The target is an RNA-binding S4 domain-containing protein from Acuticoccus, or possibly one domain of it.

Target sequence: MADDATGQRLDKWLCYARFAKTRTVAQALVEGGKVRVNRVKITQPSRTVRTDDVLTIRLPRDVRVVRVIGFSDRRVSPAETAALYVILSDDG

Starting nanobody, numbered sequentially along the chain: QVQLQESGGGLVQPGGSLRLSCAASGLTYSRYTMSWYRQAPGKERELVATTDSPGGYTQYADSVKGRFTISRDNAKNTVSLQMNSLKPEDTAVYYCNLIERYGRRLSPYWGQGTQVTVSS

Modelled complex:
């Protein structure tokens, strides 16, 4: 199955995975330097993210580190986010 | 159409163990994510554990790490949650969730829930 090979725009993915309420908020998050992809700060909302990319997302009260595992054609429900990413944590 | 059947809930003393099972039928696609959620009275439903098909990822809530183990039997399309060292705060209705995936289309399904009560 290679439907993930083309990836998805970072701003779309952030919105659809519920890290932002709208595309506009997602774009602001990216342009504001709040998102790293594979440890590199990305300010271009159109940057393509792909399966297995690791995102660091700085939210107002939280920092999320996630691995991308899927894409959706719409903004998903909270439970459906489990199909789009896994939360990474230290296993120390 | 996917149907989910949970089993294994019950009453247990603190420190005890239970094993929940969720059997899926009617699956169309081989890629799906199965999760356990729980909801205590007066609280929001919360994620407990997740596993992806064919079993590449597992993830646990911090409150259950080291005590709960999610496992899957792909031949039976069944996911289990082994719950050890149970505490009164684990008391909740436990729900099975399955998200079937075809490309970028997601189809969510929920079980009816099974009660787990941890009480002396």
């Amino acid at each position: 199955m290679a439907d993930d090979a083309t990836g998805q725009r970072l701003d779309k993915w952030l919105c659809y995975a519920r890290f932002a309420k709208t595309r506009t908020v997602a774009q602001a998050l990216v342009e504001g330097g709040k998102v790293r992809v594979n440890r590199v700060k990305i300010t271009q909302p159109s940057r393509t993210v792909r399966t297995d990319d690791v995102l660091t997302i700085r939210l107002p009260r939280d920092v999320r580190v996630v691995r991308v595992i899927g894409f959706s054609d719409r903004r998903v429900s909270p439970a459906e986010t489990a199909a789009l990413y896994v939360i990474l944590s230290d296993d120390g | 159409q996917v149907q989910l059947q949970e089993s294994g809930g019950g009453l247990v003393q603190p420190g005890g163990s239970l094993r929940l099972s969720c059997a899926a039928s009617g699956l169309t696609y081989s890629r799906y994510t199965m999760s356990w959620y729980r909801q205590a009275p007066g609280k929001e439903r919360e994620l407990v554990a997740t596993t992806d098909s064919p079993g590449g990822y597992t993830q646990y809530a911090d409150s259950v790490k080291g005590r709960f183990t999610i496992s899957r039997d792909n031949a039976k399309n069944t996911v289990s949650l082994q719950m050890n060292s149970l505490k009164p705060e684990d008391t909740a209705v436990y729900y099975c969730n399955l998200i079937e995936r075809y490309g970028r289309r997601l189809s969510p399904y929920w079980g009816q829930g099974t009660q787990v009560t941890v009480s002396s």

Every structure and binding outcome described here was predicted by computation, and none was measured.

The first design combined Tyr57→Glu in the binder's CDR2 with Arg104→Leu in CDR3, and predicted binding was greatly reduced. Tyr57 had rested on target Arg67 and Val86. Arg104 had lain along the target's Phe71–Asp73 loop, hydrogen-bonding to the backbones of Gly7 and Asp73. The variant had no reliable pose, so neither edit could be singled out, and the starting nanobody remained the incumbent.

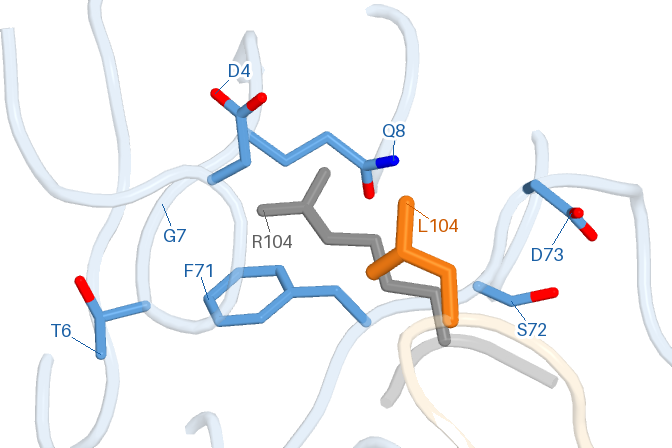
Arg104→Leu near target Gly7, Phe71, Ser72 and Asp73, with the old side chain in gray, the new one in orange and target residues in blue. The close-ups each come from a single predicted structure, whose polar contacts are dashed; the text follows the consensus of the predictions, so the two can differ.

Thr50→Gly in CDR2 and Asn97→Phe in CDR3 left predicted binding essentially unchanged. Thr50 had only grazed target Ala82, and glycine made no lasting contact. Phe97 turned a glancing touch on target Ala79 into proper packing, but binder Thr33 came off Ala82 and binder Gln59 stopped packing on Ile87. Gains and losses may have cancelled, and neither edit was kept.

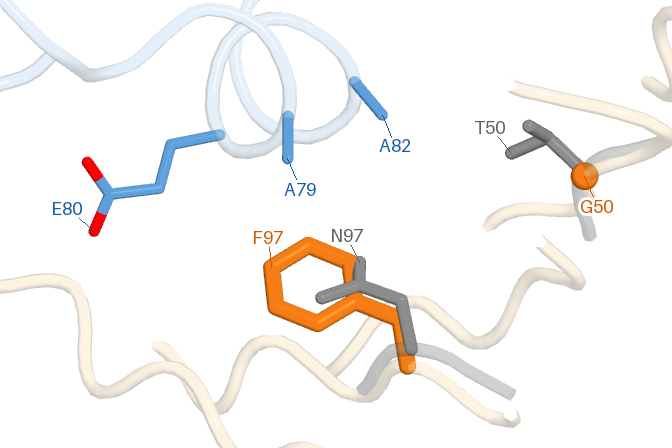
Asn97→Phe and Thr50→Gly with target Ala79, Glu80 and Ala82.

The calculation strongly disfavored Ser35→Leu in CDR1 together with Gln59→Asn in CDR2. Ser35 had been at the fringe of target Ala82, while Gln59 had packed on the strand residues Val86 and Ile87 and hydrogen-bonded to the Ile87 backbone. Asparagine, one carbon shorter, might not reach that backbone, and leucine might crowd the serine's space. With no dependable pose, both remained conjectures.

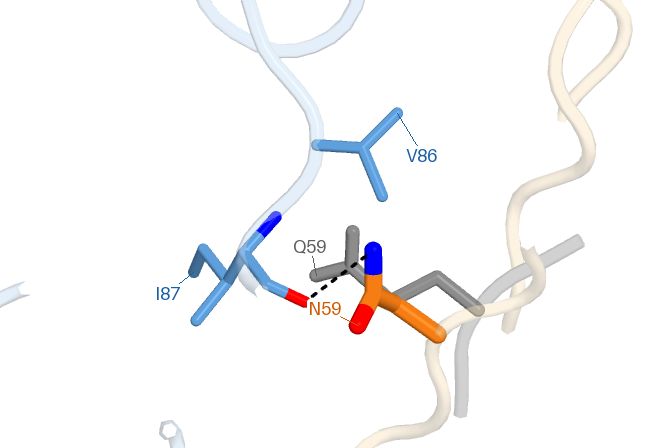
Gln59→Asn beside target Val86 and Ile87.

With two CDR3 edits, Arg101→Thr and Leu106→Glu, the nanobody was less likely to bind, by the model. Arg101 had hydrogen-bonded to the backbone of target Ile69, and Leu106 had covered Ala83 while its main chain bonded to Arg74. The variant docked differently, with Thr101 against target Asn38 and Arg39, and Glu106 touching Arg39 and forming a salt bridge with Arg36. The new charge pair evidently did not make up for leaving the original site.

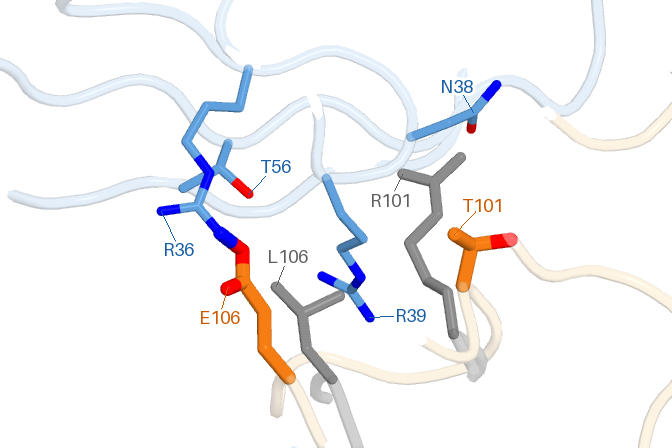
Leu106→Glu and Arg101→Thr near target Arg36, Asn38 and Arg39, with the old binder laid onto the new pose.

A design carrying Gln59→Trp and Arg101→Tyr was predicted to bind more weakly. Trp59 still touched target Ile87 but gave up the backbone hydrogen bond and the contact with Val86. Tyr101 left Ile69 to pack on target Ala83 and bond to its backbone. Binder Arg31 took over at the Ile69 backbone and Arg104 picked up target Asp4, while Thr33 lost Ala82. These substitute contacts apparently did not equal the originals.

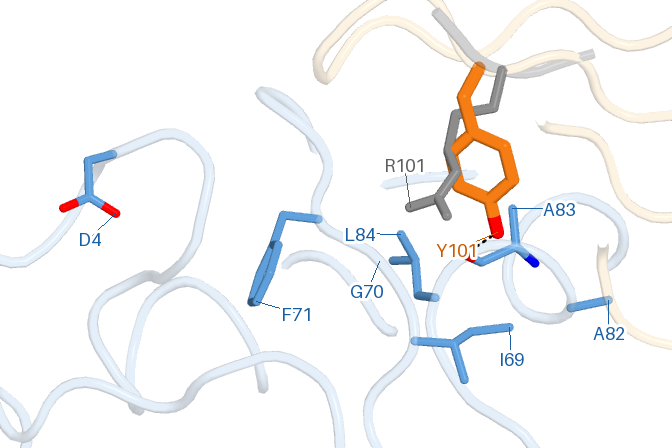
Arg101→Tyr among target Asp4, Ile69, Phe71 and Ala83.

Asp52→Met in the binder's CDR2 and Pro108→Asn in CDR3 made no real difference to predicted binding. The aspartate had scarcely reached target Ile69, whereas methionine packed on both Ile69 and Val86, a reasonable chemical match. Asn108 sat against target Glu80 as the proline had. The added nonpolar contact brought no net benefit in this pairing, and the incumbent stood.

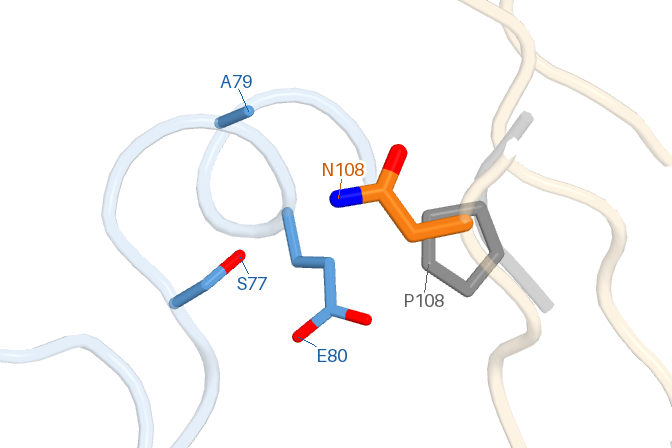
Pro108→Asn beside target Ser77, Ala79 and Glu80.

Next came Tyr57→Phe with Arg104→Trp, and predicted binding was about the same. Phe57 kept the tyrosine's contacts with target Arg67 and Val86, so the hydroxyl seemed dispensable in this setting. Trp104 lost the side-chain hydrogen bond to Gly7 but spread over Gly7, Gln8, Phe71 and Ser72, preserving the main-chain bond to Asp73. A broad, flat ring could apparently stand in for arginine on these loops. The edits were not carried forward.

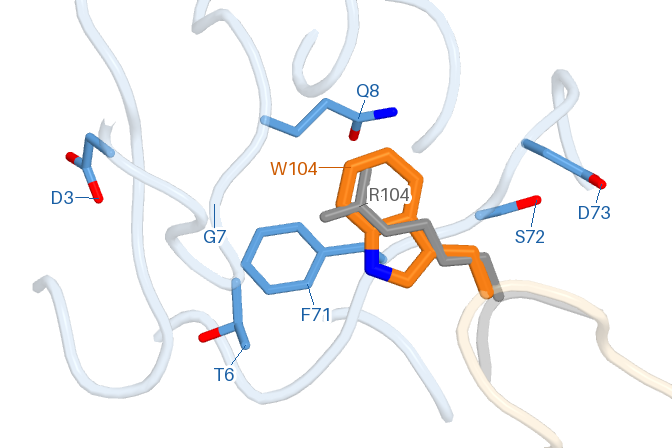
Arg104→Trp against target Gly7, Gln8, Phe71, Ser72 and Asp73.

Pairing Ile99→Val in CDR3 with Arg104→Leu sharply reduced predicted binding. Ile99 had spanned Glu80 and Ala83 on the target helix, and the shorter valine reached only Ala83. Leu104 retained Phe71, Ser72 and the main-chain bond to Asp73, but lost the Gly7 hydrogen bond and the packing on Asp73. Binder Thr50 gained contact with target Ala82. Both edited side chains covered less of the target, which plausibly explained the drop.

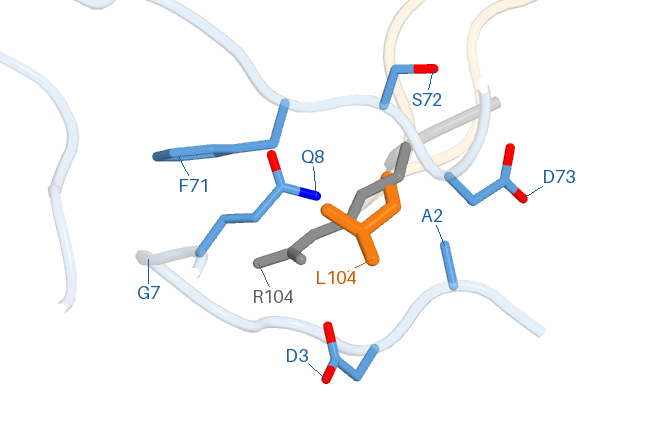
Arg104→Leu with target Gly7, Phe71, Ser72 and Asp73.

Arg31→Leu in CDR1 and Arg101→Met were disfavored by the calculation. Arg31 had only brushed target Ile69, and leucine found no steady partner. Met101 packed on target Ala83, but its side chain cannot donate the hydrogen bond that arginine had given to the Ile69 backbone. Binder Thr33 moved from Ala82 to Ala83, and Arg104 gained a bond to the Asp4 backbone. The missing donor at 101 was the likelier cause, though it was not isolated.

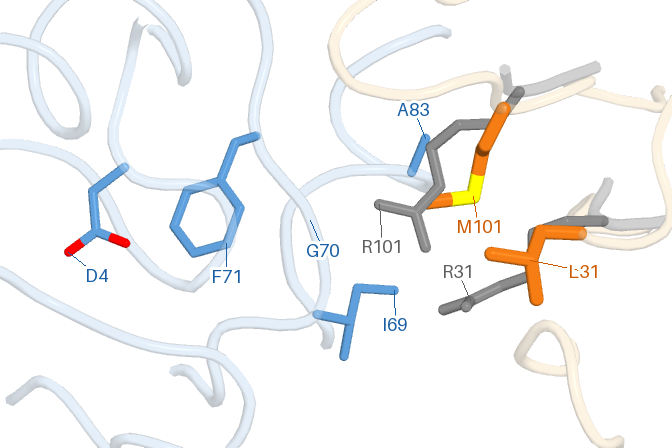
Arg101→Met and Arg31→Leu near target Ile69, Gly70 and Ala83.

Predicted binding was also reduced for Arg101→Leu with Gly103→Ser, both in CDR3. Leu101 lay on target Gly70 with no bond to Ile69, and Ser103 lost the glycine's faint contacts with Asp3 and Phe71. The pose shifted, so that binder Tyr57 reached Ile87 while Gln59 lost its whole hold on Val86 and Ile87. This suggested that the CDR3 contacts helped keep CDR2 in register.

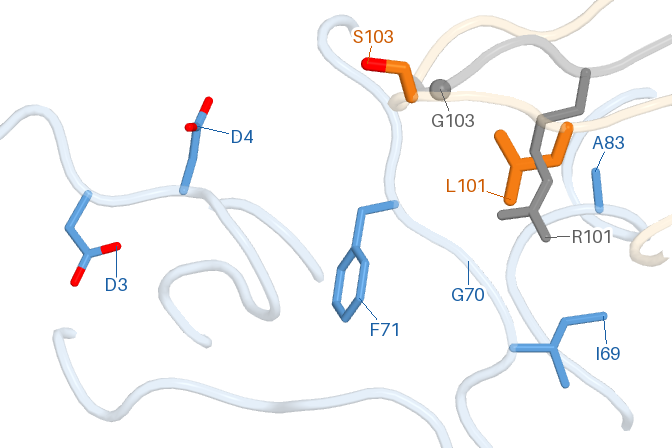
Arg101→Leu and Gly103→Ser near target Asp3, Ile69, Gly70 and Phe71.

The combination of Arg104→Leu and Leu106→Ile was predicted to bind more weakly than the incumbent. Ile106 kept the main-chain bond to target Arg74 and the packing on Ala83, and added Glu80. Leu104 touched target Asp3, Asp4 and the Phe71–Asp73 loop but formed neither of the arginine's hydrogen bonds. A purely nonpolar side chain among these acidic residues was probably a poor exchange.

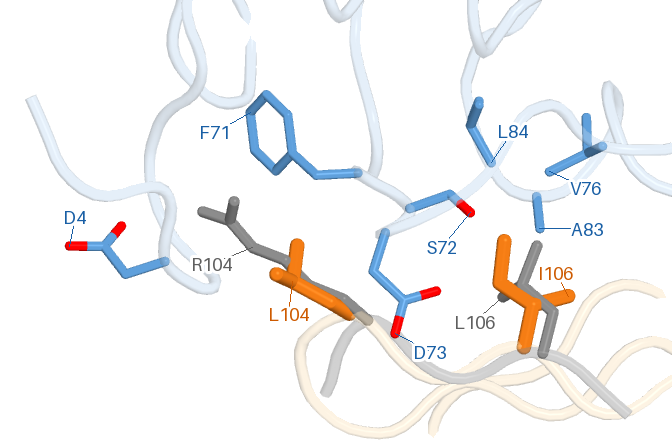
Arg104→Leu and Leu106→Ile with target Asp4, Phe71, Asp73 and Ala83.

Arg104→Ser with Leu106→Arg made the nanobody far less likely to bind, by the model. No convincing pose emerged. Serine would be too short to cover the target's Phe71–Asp73 loop as Arg104 had, and arginine at 106 would bring a charge to the small nonpolar face of Ala83. Either could have unsettled the interface.

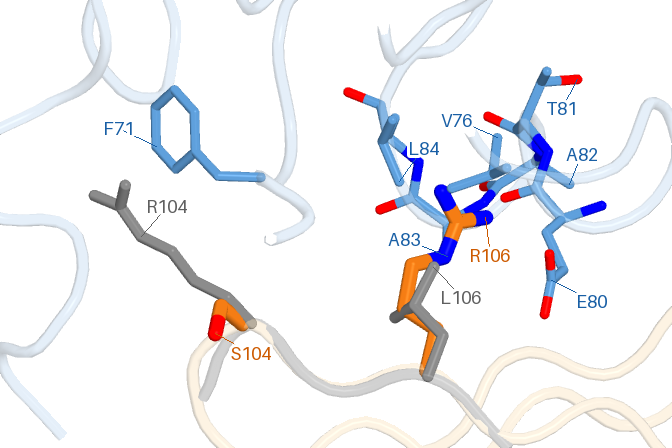
Arg104→Ser and Leu106→Arg near target Phe71, Glu80 and Ala83, with the variant laid onto the incumbent's pose.

For Tyr57→Leu with Arg101→Tyr, the reduction in predicted binding was large. The edits removed the ring that lay on target Arg67 and Val86 and the arginine that bonded to Ile69, and the model could not place the variant with confidence. Tyr101 had still allowed docking when paired with Trp59, hinting that leucine at 57 added a cost of its own.

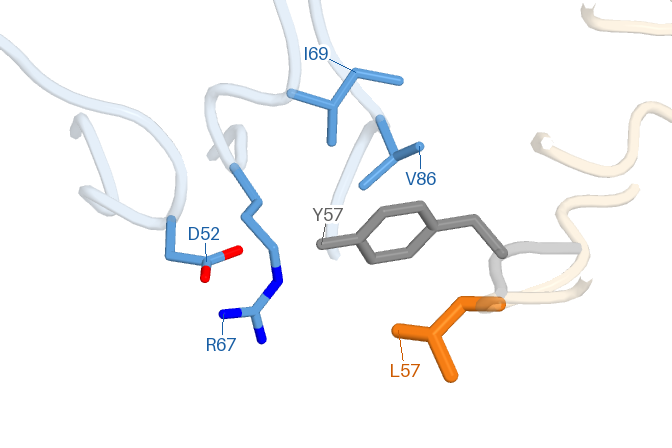
Tyr57→Leu near target Asp52, Arg67, Ile69 and Val86, with the variant laid onto the incumbent's pose.

Gly55→Leu in CDR2, together with Arg101→Lys, improved predicted binding. Where glycine had made no steady contact, Leu55 packed on target Ile69. Lys101 kept the hydrogen bond to the Ile69 backbone, added one to the Ala83 backbone and packed on Ala83, which binder Thr33 now touched too. Lysine's flexible chain and ammonium tip seemed well suited to bridging these backbone carbonyls, though the credit could not be divided between the edits. The gain came despite the loss of Gln59's packing on Ile87, Leu106's bond to Arg74 and Pro108's contact with Glu80. This design became the incumbent, carrying Leu55 and Lys101 forward.

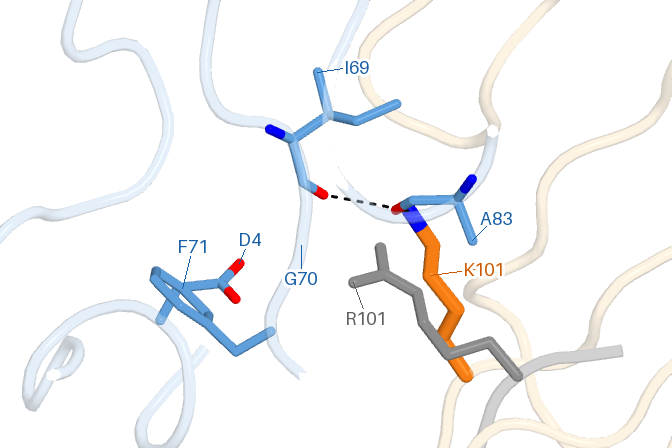
Arg101→Lys with target Ile69, Gly70, Phe71 and Ala83.

On that background, Lys101→Phe and Leu106→Thr were heavily disfavored by the calculation. Both original residues had packed on target Ala83, and the lysine had also bonded to the backbones of Ile69 and Ala83. A phenyl ring cannot make those bonds, and threonine offers less nonpolar surface than leucine. These were plausible causes, but there was no trustworthy pose in which to check them.

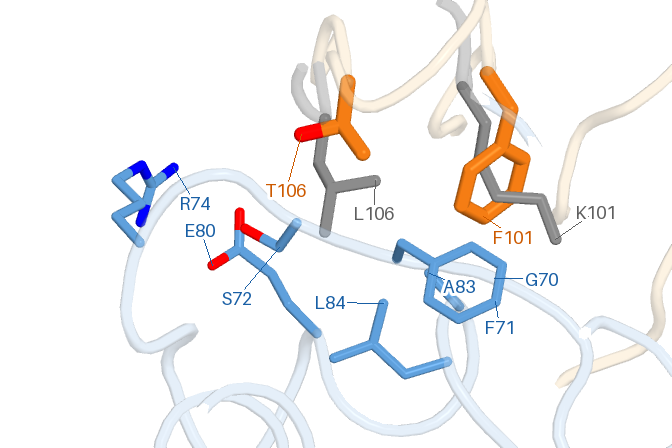
Leu106→Thr and Lys101→Phe near target Gly70, Phe71, Glu80 and Ala83.

A design with Tyr57→Phe and Ile99→Leu was predicted to bind much more weakly. In the incumbent, Tyr57 hydrogen-bonded to target Asp52 and packed on it, as well as on Arg67, Ile69 and Val86. Phe57 lost only Asp52. Leu99 touched Glu80 and Ala83 just as isoleucine had, and binder Gln59 regained packing on Ile87. The hydroxyl may have mattered more in this background, or leucine's different branching may have fitted the helix poorly. The contacts alone did not explain so large a fall.

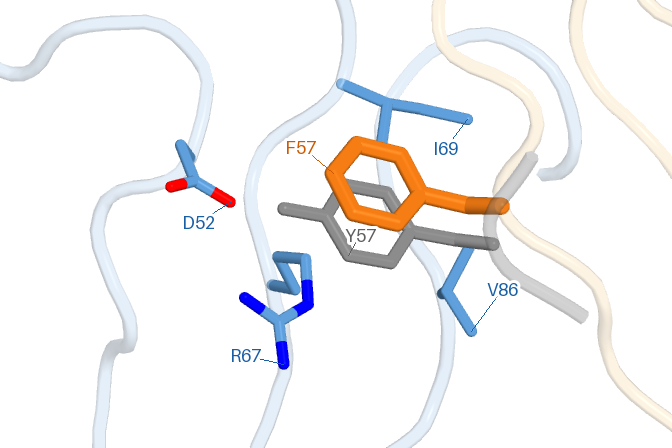
Tyr57→Phe with target Asp52, Arg67, Ile69 and Val86.

Tyr57→Arg and Gly103→Tyr made the nanobody more likely to bind, by the model. Arg57 replaced the tyrosine's hydrogen bond to target Asp52 with a salt bridge and still packed on Arg67 and Ile69, although it left Val86. Tyr103 only skimmed target Phe71, and binder Thr33 lost Ala82. The charge pair was the more obvious source of the gain, but Tyr103 could have influenced the shape of CDR3. Both edits passed into the new incumbent.

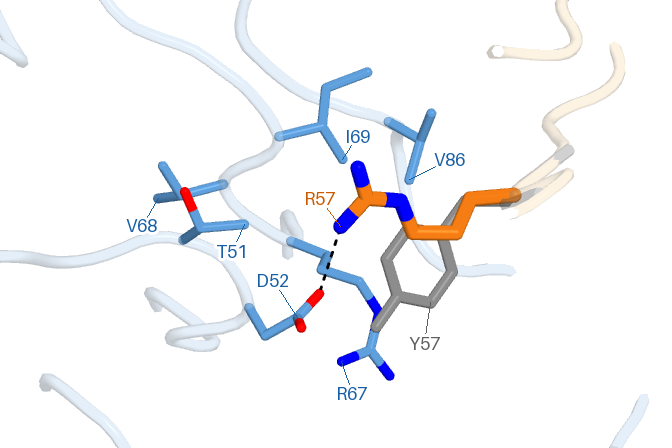
Tyr57→Arg among target Asp52, Arg67, Ile69 and Val86.

Predicted binding was severely reduced by Gln59→Met with Ile99→Arg. Gln59 had been packing on target Val86 and bonding to the Ile87 backbone, and methionine has no amide to reproduce that bond. Ile99 had been seated on Glu80 and Ala83, where arginine might have been too bulky despite the nearby acid. The variant settled into no reliable pose and was dropped.

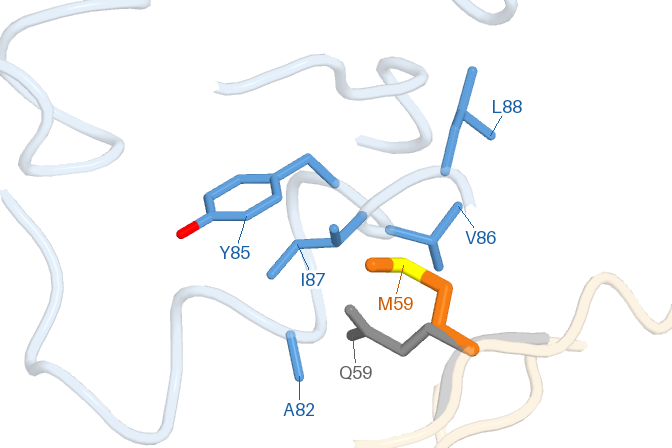
Gln59→Met beside target Tyr85, Val86 and Ile87, with the variant laid onto the incumbent's pose.

Thr33→Ser in CDR1 with Lys101→Tyr left the nanobody much less likely to bind, by the model. Both positions had packed on target Ala83. Serine lacks threonine's methyl group, and tyrosine would probably struggle to link the Ile69 and Ala83 backbones as lysine had. No credible pose was available to separate the two effects.

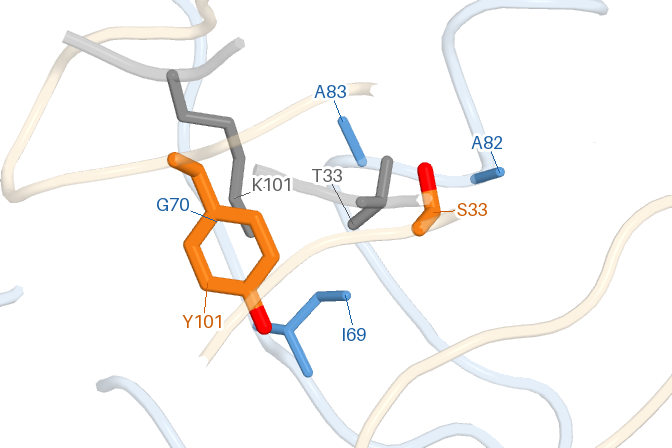
Lys101→Tyr and Thr33→Ser near target Ile69, Gly70, Ala82 and Ala83.

The best design overall therefore carried Gly55→Leu, Tyr57→Arg, Arg101→Lys and Gly103→Tyr. It was predicted to bind far more tightly than the starting nanobody, with moderate confidence in the modelled interface.

Final sequence: QVQLQESGGGLVQPGGSLRLSCAASGLTYSRYTMSWYRQAPGKERELVATTDSPLGRTQYADSVKGRFTISRDNAKNTVSLQMNSLKPEDTAVYYCNLIEKYYRRLSPYWGQGTQVTVSS

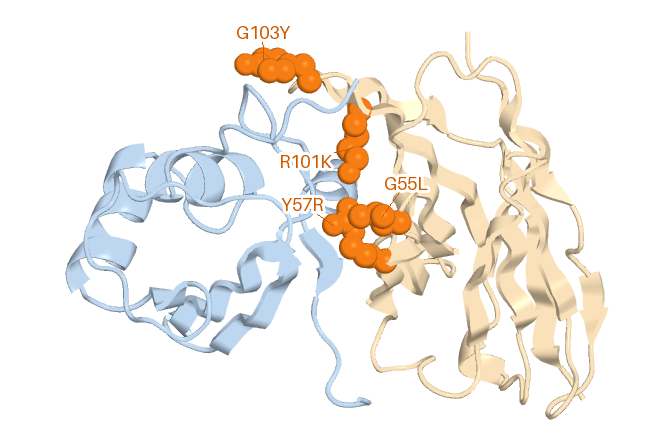
The whole final complex, with the target in pale blue, the binder in pale orange and side chains that differ from the start as orange spheres.

Since the edits always came in pairs, the preferences at single positions were inferred. Against the target's Ala79–Ala83 helix, the predictions favored a close, largely nonpolar fit, with binder Tyr37 and Trp110 on Ala79, Ile99 on Glu80 and Ala83, and Thr33 and Leu106 on Ala83. Tyr37 also hydrogen-bonded to the Ala79 backbone. Around the helix they favored long polar side chains: Lys101 bridging the Ile69 and Ala83 backbones, Arg57 pairing with target Asp52, Gln59 reaching the Ile87 backbone, and framework Lys65 bonding to Ser89. At 104 they favored a large side chain over the Phe71–Asp73 loop, either arginine, which also bonded to Thr6 and Gly7, or possibly tryptophan. Leu55 and Tyr103 were compatible with the site, but neither was among the final design's firm contacts.

The calculation disfavored every design that placed an uncharged residue at 101, leucine or serine at 104, or glutamate or leucine at 57. It likewise disfavored every design that replaced Gln59, Ile99 or Leu106, even conservatively. Extra packing at peripheral positions such as 52 and 97 brought no predicted gain in the pairs tried. What the predictions favored was keeping the fit on the helix while adding hydrogen bonds and a complementary charge around it.